A phenylalanine, set on a helix beside a glycine and one turn from an alanine, marked the site on the target, the anti-sigma factor antagonist from Desulfonatronospira. The binder was a nanobody. No binding was measured; every structure and outcome here came from computational prediction.

Target sequence: MERVHIEDKGNMLIVDISREMTMEIVDDLKKEFEDLFSRPWQVMALDLSGVAFMDSAGIGFVTALNNRSLQEGRKFCLLNPSEQVIKTLKLVNLWDLFATYPSLEEISRSLNLEQS

Starting nanobody, numbered sequentially along the chain: QVQLVESGGGSVQAGGSLRLSCAASGYTGSIFMMGWFRQAPGKEREGVAALDTVFDTTYYADSVKGRFTVSLDNAKNTVYLQMNSLKPEDTALYYCAAALYALGPVLAPESYNYWGQGTQVTVSA

Backbone model:
């Protein structure tokens, strides 16, 4: 419960992770997110504003979320990643893999443009 | 050092089936992705199927969707590729590949840093 906070807005699922994304917690996160994939959302926004550090297991987990979402015909994006998380993703050449937004308003604006 | 050993290749007539196996050993920690690639003479190596170990999500090239199935036996550390409804165009040297970390797109060869020796699949008309 304290590791993941979920705001279900129907078509969009906003998931806030309040801890560092490391090997120690990834197995617990996997179980929490398996349940989320059973829900009928079309956009998952992973709020990384509270994440200061990611190791290779955390990066793999976020990458797997993105890949599974796209494989199921859904959209995935990062919400408000910290400067350190952005730097980490750029260093491993994965930054361009993700759609990233600084706020929910920017996500909504992007989705409206794609629909029109 | 990660070692990948493929088996199960051979010759079959069009419409037939083969099952490839890839046993993984010699690693510490966990593997992020296991994939199958193929290379026909004179062509670039291309991604065929992959499976991540986070959610066991499977990925397929469009040319094999509905005909090939990738699966993992965690107890044996072995990934399989079930190939059905084989066509002459599937003739190639098939490679198993592994990545310990996320390195890029799941069906791109550059996303994998360990490779097997390959097993030949030949499909005759």
């Amino acid at each position: 419960m304290e590791r993941v906070h979920i705001e279900d807005k129907g078509n969009m699922l906003i998931v806030d992770i309040s801890r560092e994304m490391t090997m120690e917690i990834v197995d617990d996160l996997k179980k929490e997110f398996e349940d989320l994939f059973s829900r009928p959302w079309q956009v998952m926004a992973l709020d990384l504003s509270g994440v200061a550090f990611m190791d290779s297991a955390g990066i793999g987990f976020v990458t797997a979320l993105n890949n599974r979402s796209l494989q199921e015909g859904r959209k995935f994006c990062l919400l408000n990643p910290s400067e350190q998380v952005i730097k980490t993703l750029k260093l491993v050449n994965l930054w361009d893999l993700f759609a990233t937004y600084p706020s929910l308003e920017e996500i909504s604006r992007s989705l409206n443009l794609e629909q029109s | 050092q990660v070692q990948l050993v493929e088996s199960g290749g051979g010759s079959v007539q069009a419409g037939g089936s083969l099952r490839l196996s890839c046993a993984a050993s010699g690693y510490t920690g966990s593997i992020f992705m296991m994939g199958w690639f193929r290379q026909a003479p004179g062509k670039e190596r291309e991604g065929v199927a992959a499976l991540d170990t986070v959610f066991d999500t499977t990925y397929y090239a469009d040319s094999v969707k509905g005909r090939f199935t990738v699966s993992l036996d965690n107890a044996k550390n072995t990934v399989y590729l079930q190939m059905n409804s084989l066509k002459p165009e599937d003739t190639a040297l098939y490679y198993c590949a592994a990545a310990l970390y996320a390195l890029g797109p799941v069906l791109a060869p550059e996303s994998y840093n360990y490779w097997g020796q390959g097993t030949q699949v030949t499909v005759s008309a």

At the start, the binder's CDR2 loop placed Val54 and Phe55 against target Phe61 and Ala64, while its Thr57, Thr58 and Tyr59 met target Gln71. Binder Phe32 in CDR1 and Ala102 in CDR3 both rested on target Thr63.

Gly104Lys, in CDR3, was strongly disfavored by the calculation. The glycine had only grazed target Leu94, and with lysine the nanobody could not be placed reliably. The starting loop may have needed glycine's flexibility or small size.

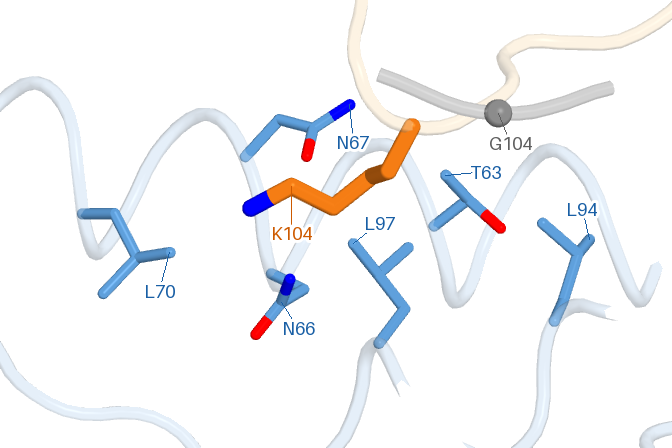
Gly104Lys overlaid on the parent pose near target Asn67, Leu94 and Leu97, with the old side chain gray, the new one orange and target residues blue. Throughout, dashed lines are the polar contacts of just the one model drawn; a bond that most other predictions lack is treated as absent in the text.

Val54Ile+Leu103Ala+Glu110Ser lowered predicted affinity. Binder Ile54 kept valine's backbone hydrogen bond to target Lys30 and its contacts with Phe61 and Ala64. In CDR3, position 103 stayed at the fringe and position 110 had no lasting contact. Binder Ala102 lost its hold on target Thr63, a possible source of the decline.

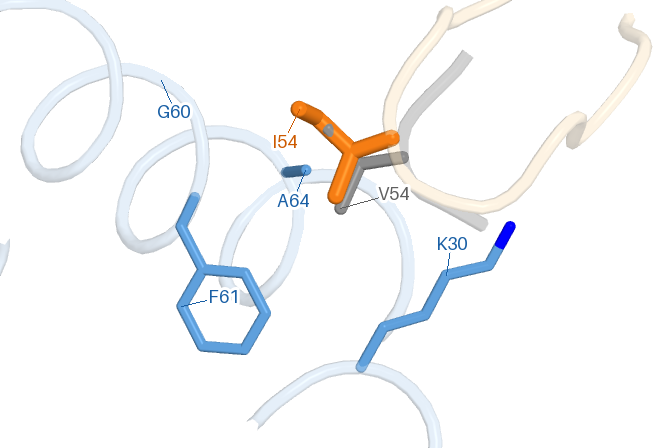
Val54Ile beside target Lys30, Phe61 and Ala64.

Thr57Glu+Thr58Ser+Tyr101Thr was expected to hurt badly, and gave no dependable complex. Binder Thr57 had lain against target Arg68 and Gln71, the Thr58 backbone had bonded to that glutamine, and Tyr101 in CDR3 had brushed target Ser56. No single mutation could be blamed.

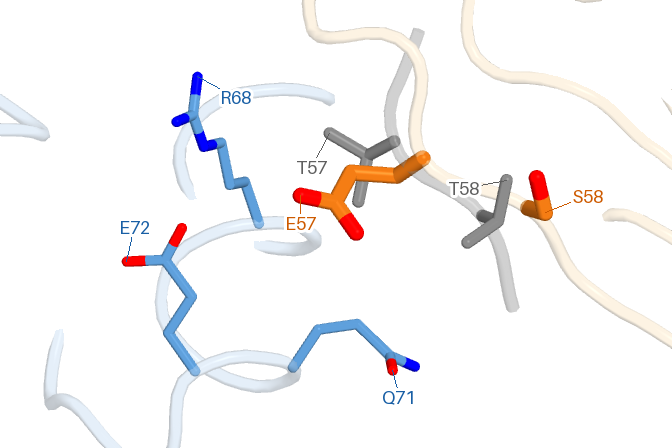
Thr57Glu+Thr58Ser near target Arg68, Gln71 and Glu72.

With Val54Ile+Leu103Ala+Pro105Leu, the modelled interaction got stronger, and this became the parent sequence. Pro105 in CDR3 had made no stable contact, whereas leucine reached target Leu97. Binder Ile54 still met target Phe61 and Ala64, without the bond to Lys30, and Ala103 skimmed target Leu94. The new hydrophobic contact, or a backbone freed of proline, was a plausible cause, though Pro105Leu was never tested alone.

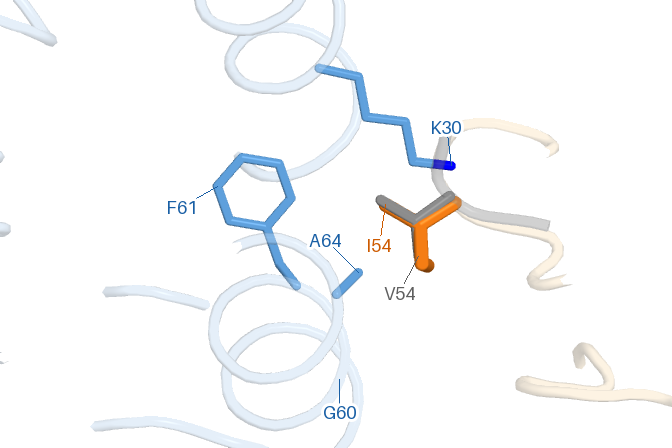
Val54Ile with target Lys30, Gly60, Phe61 and Ala64.

Asp52Glu+Gly104Lys+Glu110Ser raised predicted affinity, and all three mutations were carried forward. In CDR2, the longer Glu52 settled against target Ala64, which aspartate had hardly reached. Binder Lys104 formed a salt bridge with target Asp96, while Ser110 stayed off the interface. Binder Tyr59 traded packing for a hydrogen bond at target Asn67, and Thr57 shifted from target Arg68 to Gln71. Since Gly104Lys alone had been damaging, the lysine apparently depended on the other mutations, perhaps its new neighbors Ala103 and Leu105.

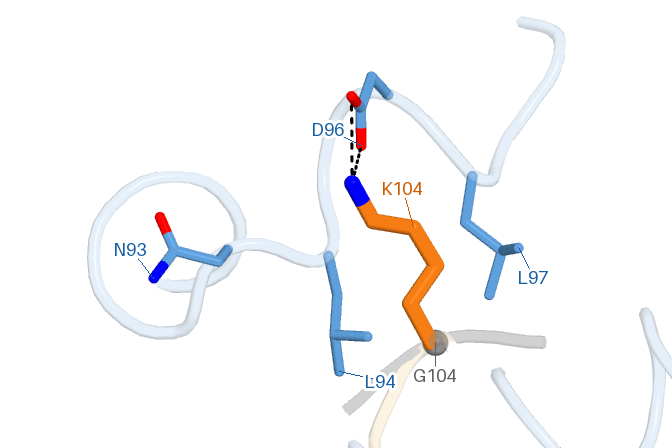
Gly104Lys near target Leu94, Asp96 and Leu97.

Lys104Asp was expected to reduce affinity sharply. The salt bridge to target Asp96 gave way to contact with Leu97, and binder Tyr59 lost its hydrogen bond to target Asn67. This lone charge reversal suggested that an acid was repelled by the target's aspartate.

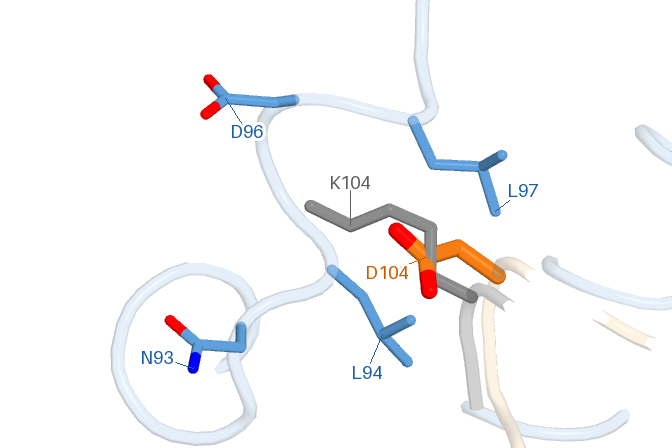
Lys104Asp beside target Asn93, Asp96 and Leu97.

The calculation heavily disfavored Tyr101Asp+Ala102Gly+Ala103Phe and found no convincing placement. In the parent sequence, these CDR3 residues had respectively leaned on target Ser56, rested on Thr63 and grazed Leu94. Removing a ring and a methyl group while adding bulk next door may have spoiled the loop's fit.

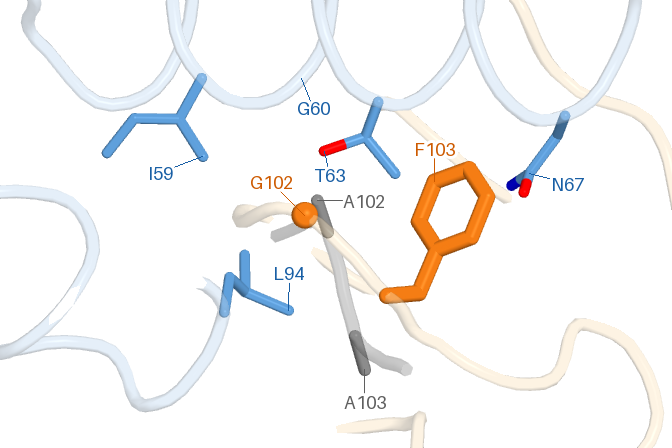
Ala102Gly+Ala103Phe near target Ile59, Thr63, Asn67 and Leu94.

Ile54Val+Thr58Gly+Ala102Ile gave much lower predicted affinity and an uncertain binding mode. In the parent, binder Ile54 had contacted target Lys30, Phe61 and Ala64, but valine had occupied that spot before. Suspicion therefore fell on Gly58 loosening the backbone that bonded to target Gln71, or on Ile102 crowding target Thr63.

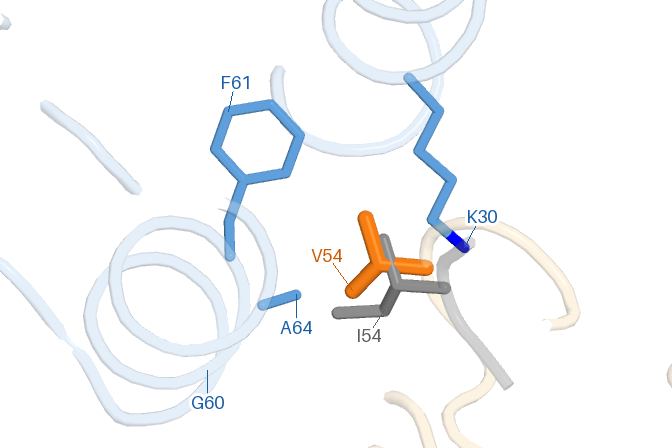
Ile54Val beside target Lys30, Phe61 and Ala64.

Lys104Gly+Val106Tyr+Ala108Lys, all in CDR3, made the modelled interaction far weaker. Binder Tyr106 gained a contact with target Asn67 and Lys108 found no partner, while Gly104 gave up the salt bridge to target Asp96. The binder's Glu52, Thr57 and Tyr59 also lost interactions with target Ala64, Gln71 and Asn67 respectively, so the disturbance extended into CDR2.

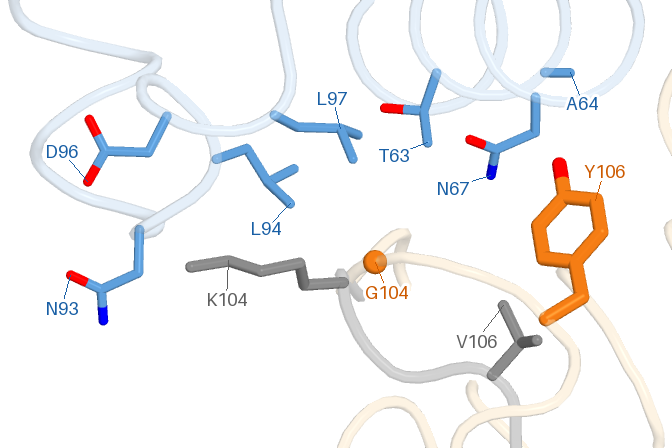
Lys104Gly+Val106Tyr near target Thr63, Asn67, Leu94 and Asp96.

Gly29Ser+Ile54Val+Lys104Ile was expected to reduce affinity. Position 29 in CDR1 remained out of steady contact. Binder Val54 kept the backbone bond to target Lys30 but no longer packed against it, and Ile104 met target Leu97 in place of the salt bridge. Either loss could have contributed.

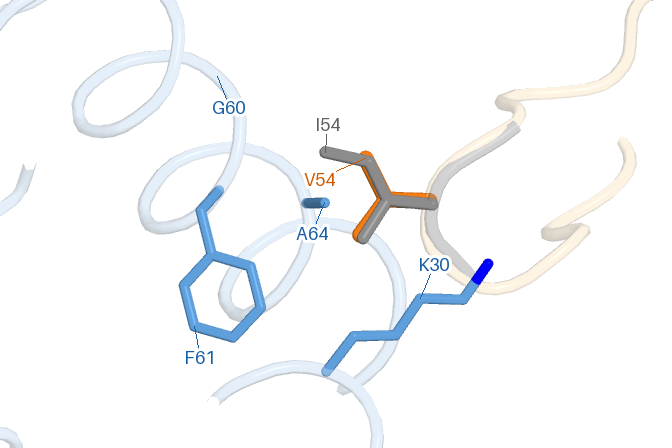
Ile54Val with target Lys30, Gly60, Phe61 and Ala64.

Phe32Leu+Phe55Ser+Tyr59Asn was strongly disfavored, leaving no trustworthy model of the complex. Binder Phe55 had filled a pocket between helices, lined by target Phe33, Glu34, Phe37, Phe61, Ala64, Leu65 and Arg68. A small polar serine would probably leave that largely hydrophobic space empty, although the other two mutations also put contacts with target Gly60 and Asn67 at risk.

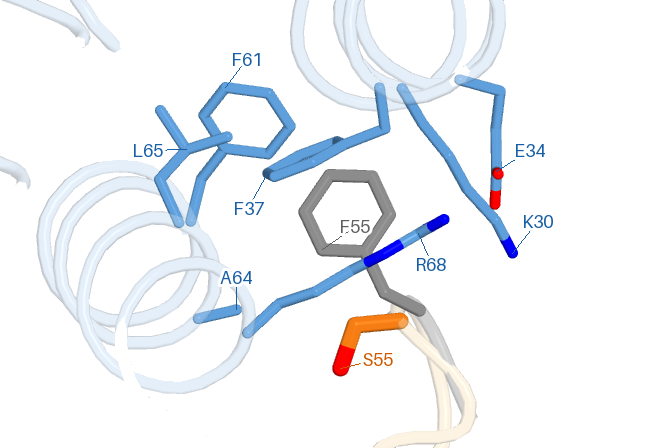
Phe55Ser overlaid on the parent pose among target Phe37, Phe61, Leu65 and Arg68.

Predicted affinity fell steeply with Phe55Asp+Thr57Asp+Ala103Trp, and no clear docking emerged. Burying a charge in place of binder Phe55 was likely costly, even with target Arg68 nearby. The design also replaced the threonine lying on target Gln71 and put a large ring where alanine had skimmed target Leu94, so the causes could not be separated.

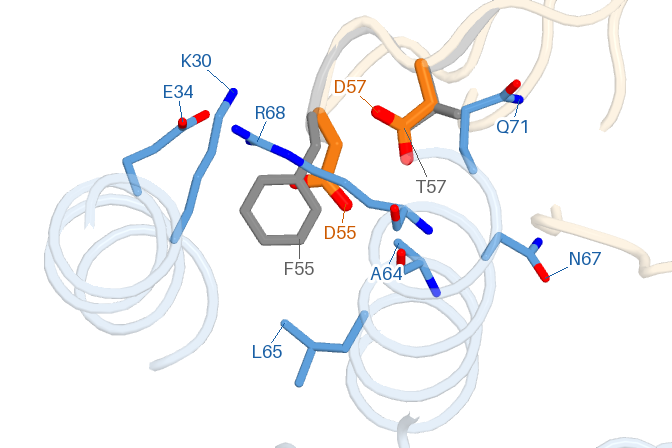
Phe55Asp+Thr57Asp overlaid on the parent pose near target Lys30, Glu34, Arg68 and Gln71.

Phe55Tyr+Tyr101Asn+Ala102Tyr was expected to hurt greatly, with the nanobody's position unresolved. Tyrosine kept the ring at binder position 55 but added a hydroxyl that the pocket may not have accommodated. Losing the aromatic contact with target Ser56, or forcing a bulky residue against target Thr63, was just as plausible a cause.

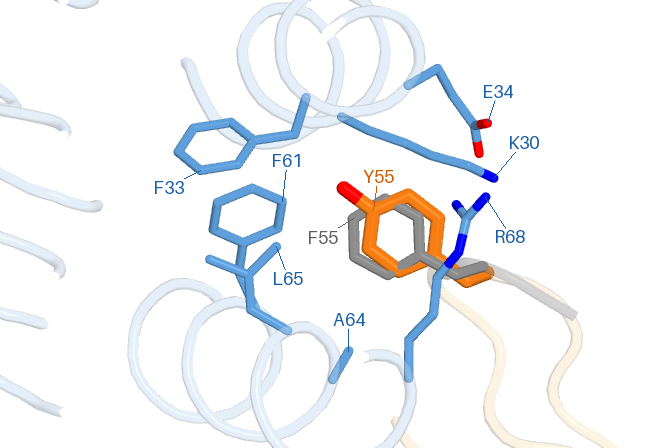
Phe55Tyr among target Phe33, Glu34, Phe61 and Leu65.

Tyr59Leu, in CDR2, was expected to enhance affinity and joined the parent sequence. Leucine gave up tyrosine's hydrogen bond to target Asn67 and lay against Gln71, while the backbone of binder Ala103 took over as the asparagine's partner. Binder Phe32 regained target Thr63, and Thr57 regained target Arg68. The smaller side chain may have let CDR3 settle against the helix. The gain came despite three binder residues losing interactions: Ile54 with target Phe61, Tyr101 with target Ser56, and Lys104 with target Asp96. The salt bridge was evidently dispensable in this arrangement.

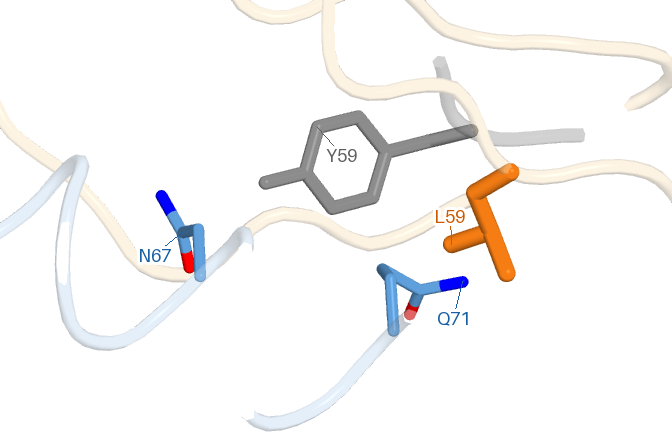
Tyr59Leu beside target Asn67 and Gln71.

The modelled interaction became much weaker with Phe32Gln+Thr57Tyr+Ala103His. Binder Tyr57 added hydrogen bonds to target Arg68 and Glu72, but Gln32 lost contact with target Thr63, and His103 lacked the backbone bond to target Asn67. Binder Phe55 also slipped from target Lys30 and Phe33, and Glu52 from target Ala64. New bonds at the rim, along with added packing on target Ile59 and Phe61, apparently could not repay those losses.

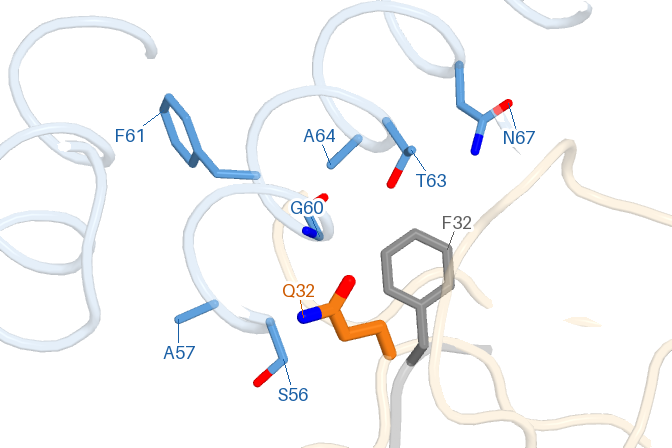
Phe32Gln near target Ser56, Gly60 and Thr63.

Glu52Tyr+Phe55Lys+Lys104Tyr was expected to reduce affinity severely, and yielded no credible arrangement. Lysine at binder position 55 would bring a charge into the hydrophobic pocket, a likely penalty. The tyrosines, replacing flexible side chains that had touched target Ala64 and Leu97, may have added crowding.

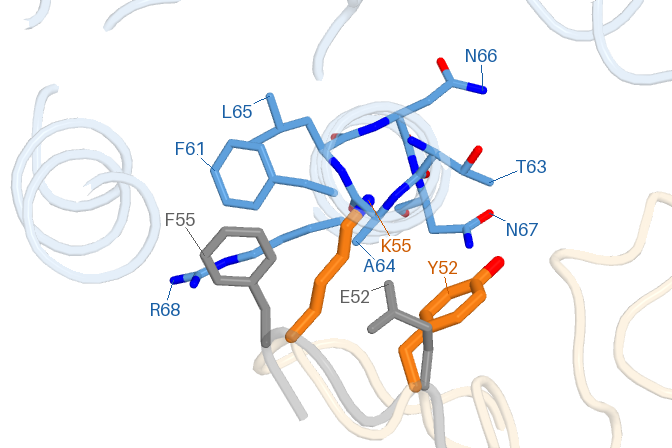
Glu52Tyr+Phe55Lys overlaid on the parent pose near target Phe61, Ala64, Leu65 and Arg68.

The best design was Asp52Glu+Val54Ile+Tyr59Leu+Leu103Ala+Gly104Lys+Pro105Leu+Glu110Ser, with a confidently modelled interface and far higher predicted affinity than the start.

Final sequence: QVQLVESGGGSVQAGGSLRLSCAASGYTGSIFMMGWFRQAPGKEREGVAALETIFDTTLYADSVKGRFTVSLDNAKNTVYLQMNSLKPEDTALYYCAAALYAAKLVLAPSSYNYWGQGTQVTVSA

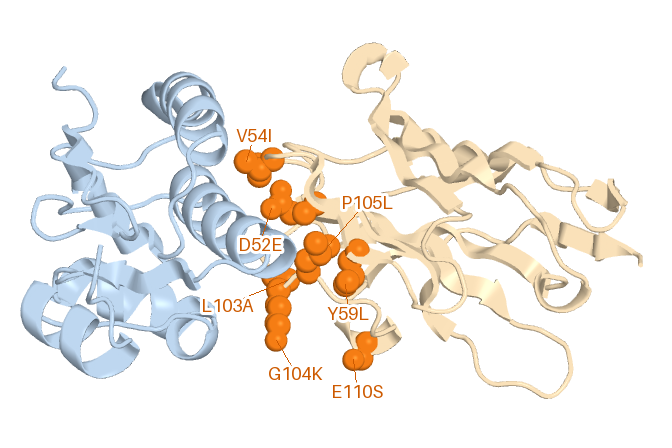
The whole final complex, with the target pale blue, the binder pale orange and side chains that differ from the start as orange spheres.

The predictions favored a binder with phenylalanine at position 55, seated among target Phe33, Phe61, Ala64 and Leu65. Every design that replaced it fared much worse, though each carried other mutations. Around it, the favored binder had Glu52 and aliphatic Ile54 on target Ala64, aromatic Phe32 over target Gly60 and Thr63, and compact Thr57 and nonpolar Leu59 against target Gln71. Its hydrogen bonds came from the backbone: position 54 to target Lys30, 58 to target Gln71, and 103 and 105 to target Asn67.

In CDR3, the calculation favored small alanines at 102 and 103, leucine at 105, which ended against target Asn67 and Gln71, and lysine at 104, which ended on target Leu97 and was accepted only alongside other mutations. It disfavored aspartate at 104 and, on the less direct evidence of combined mutations, polar or charged residues at 55, added bulk at 102 or 103, and new rim contacts gained at the expense of central packing.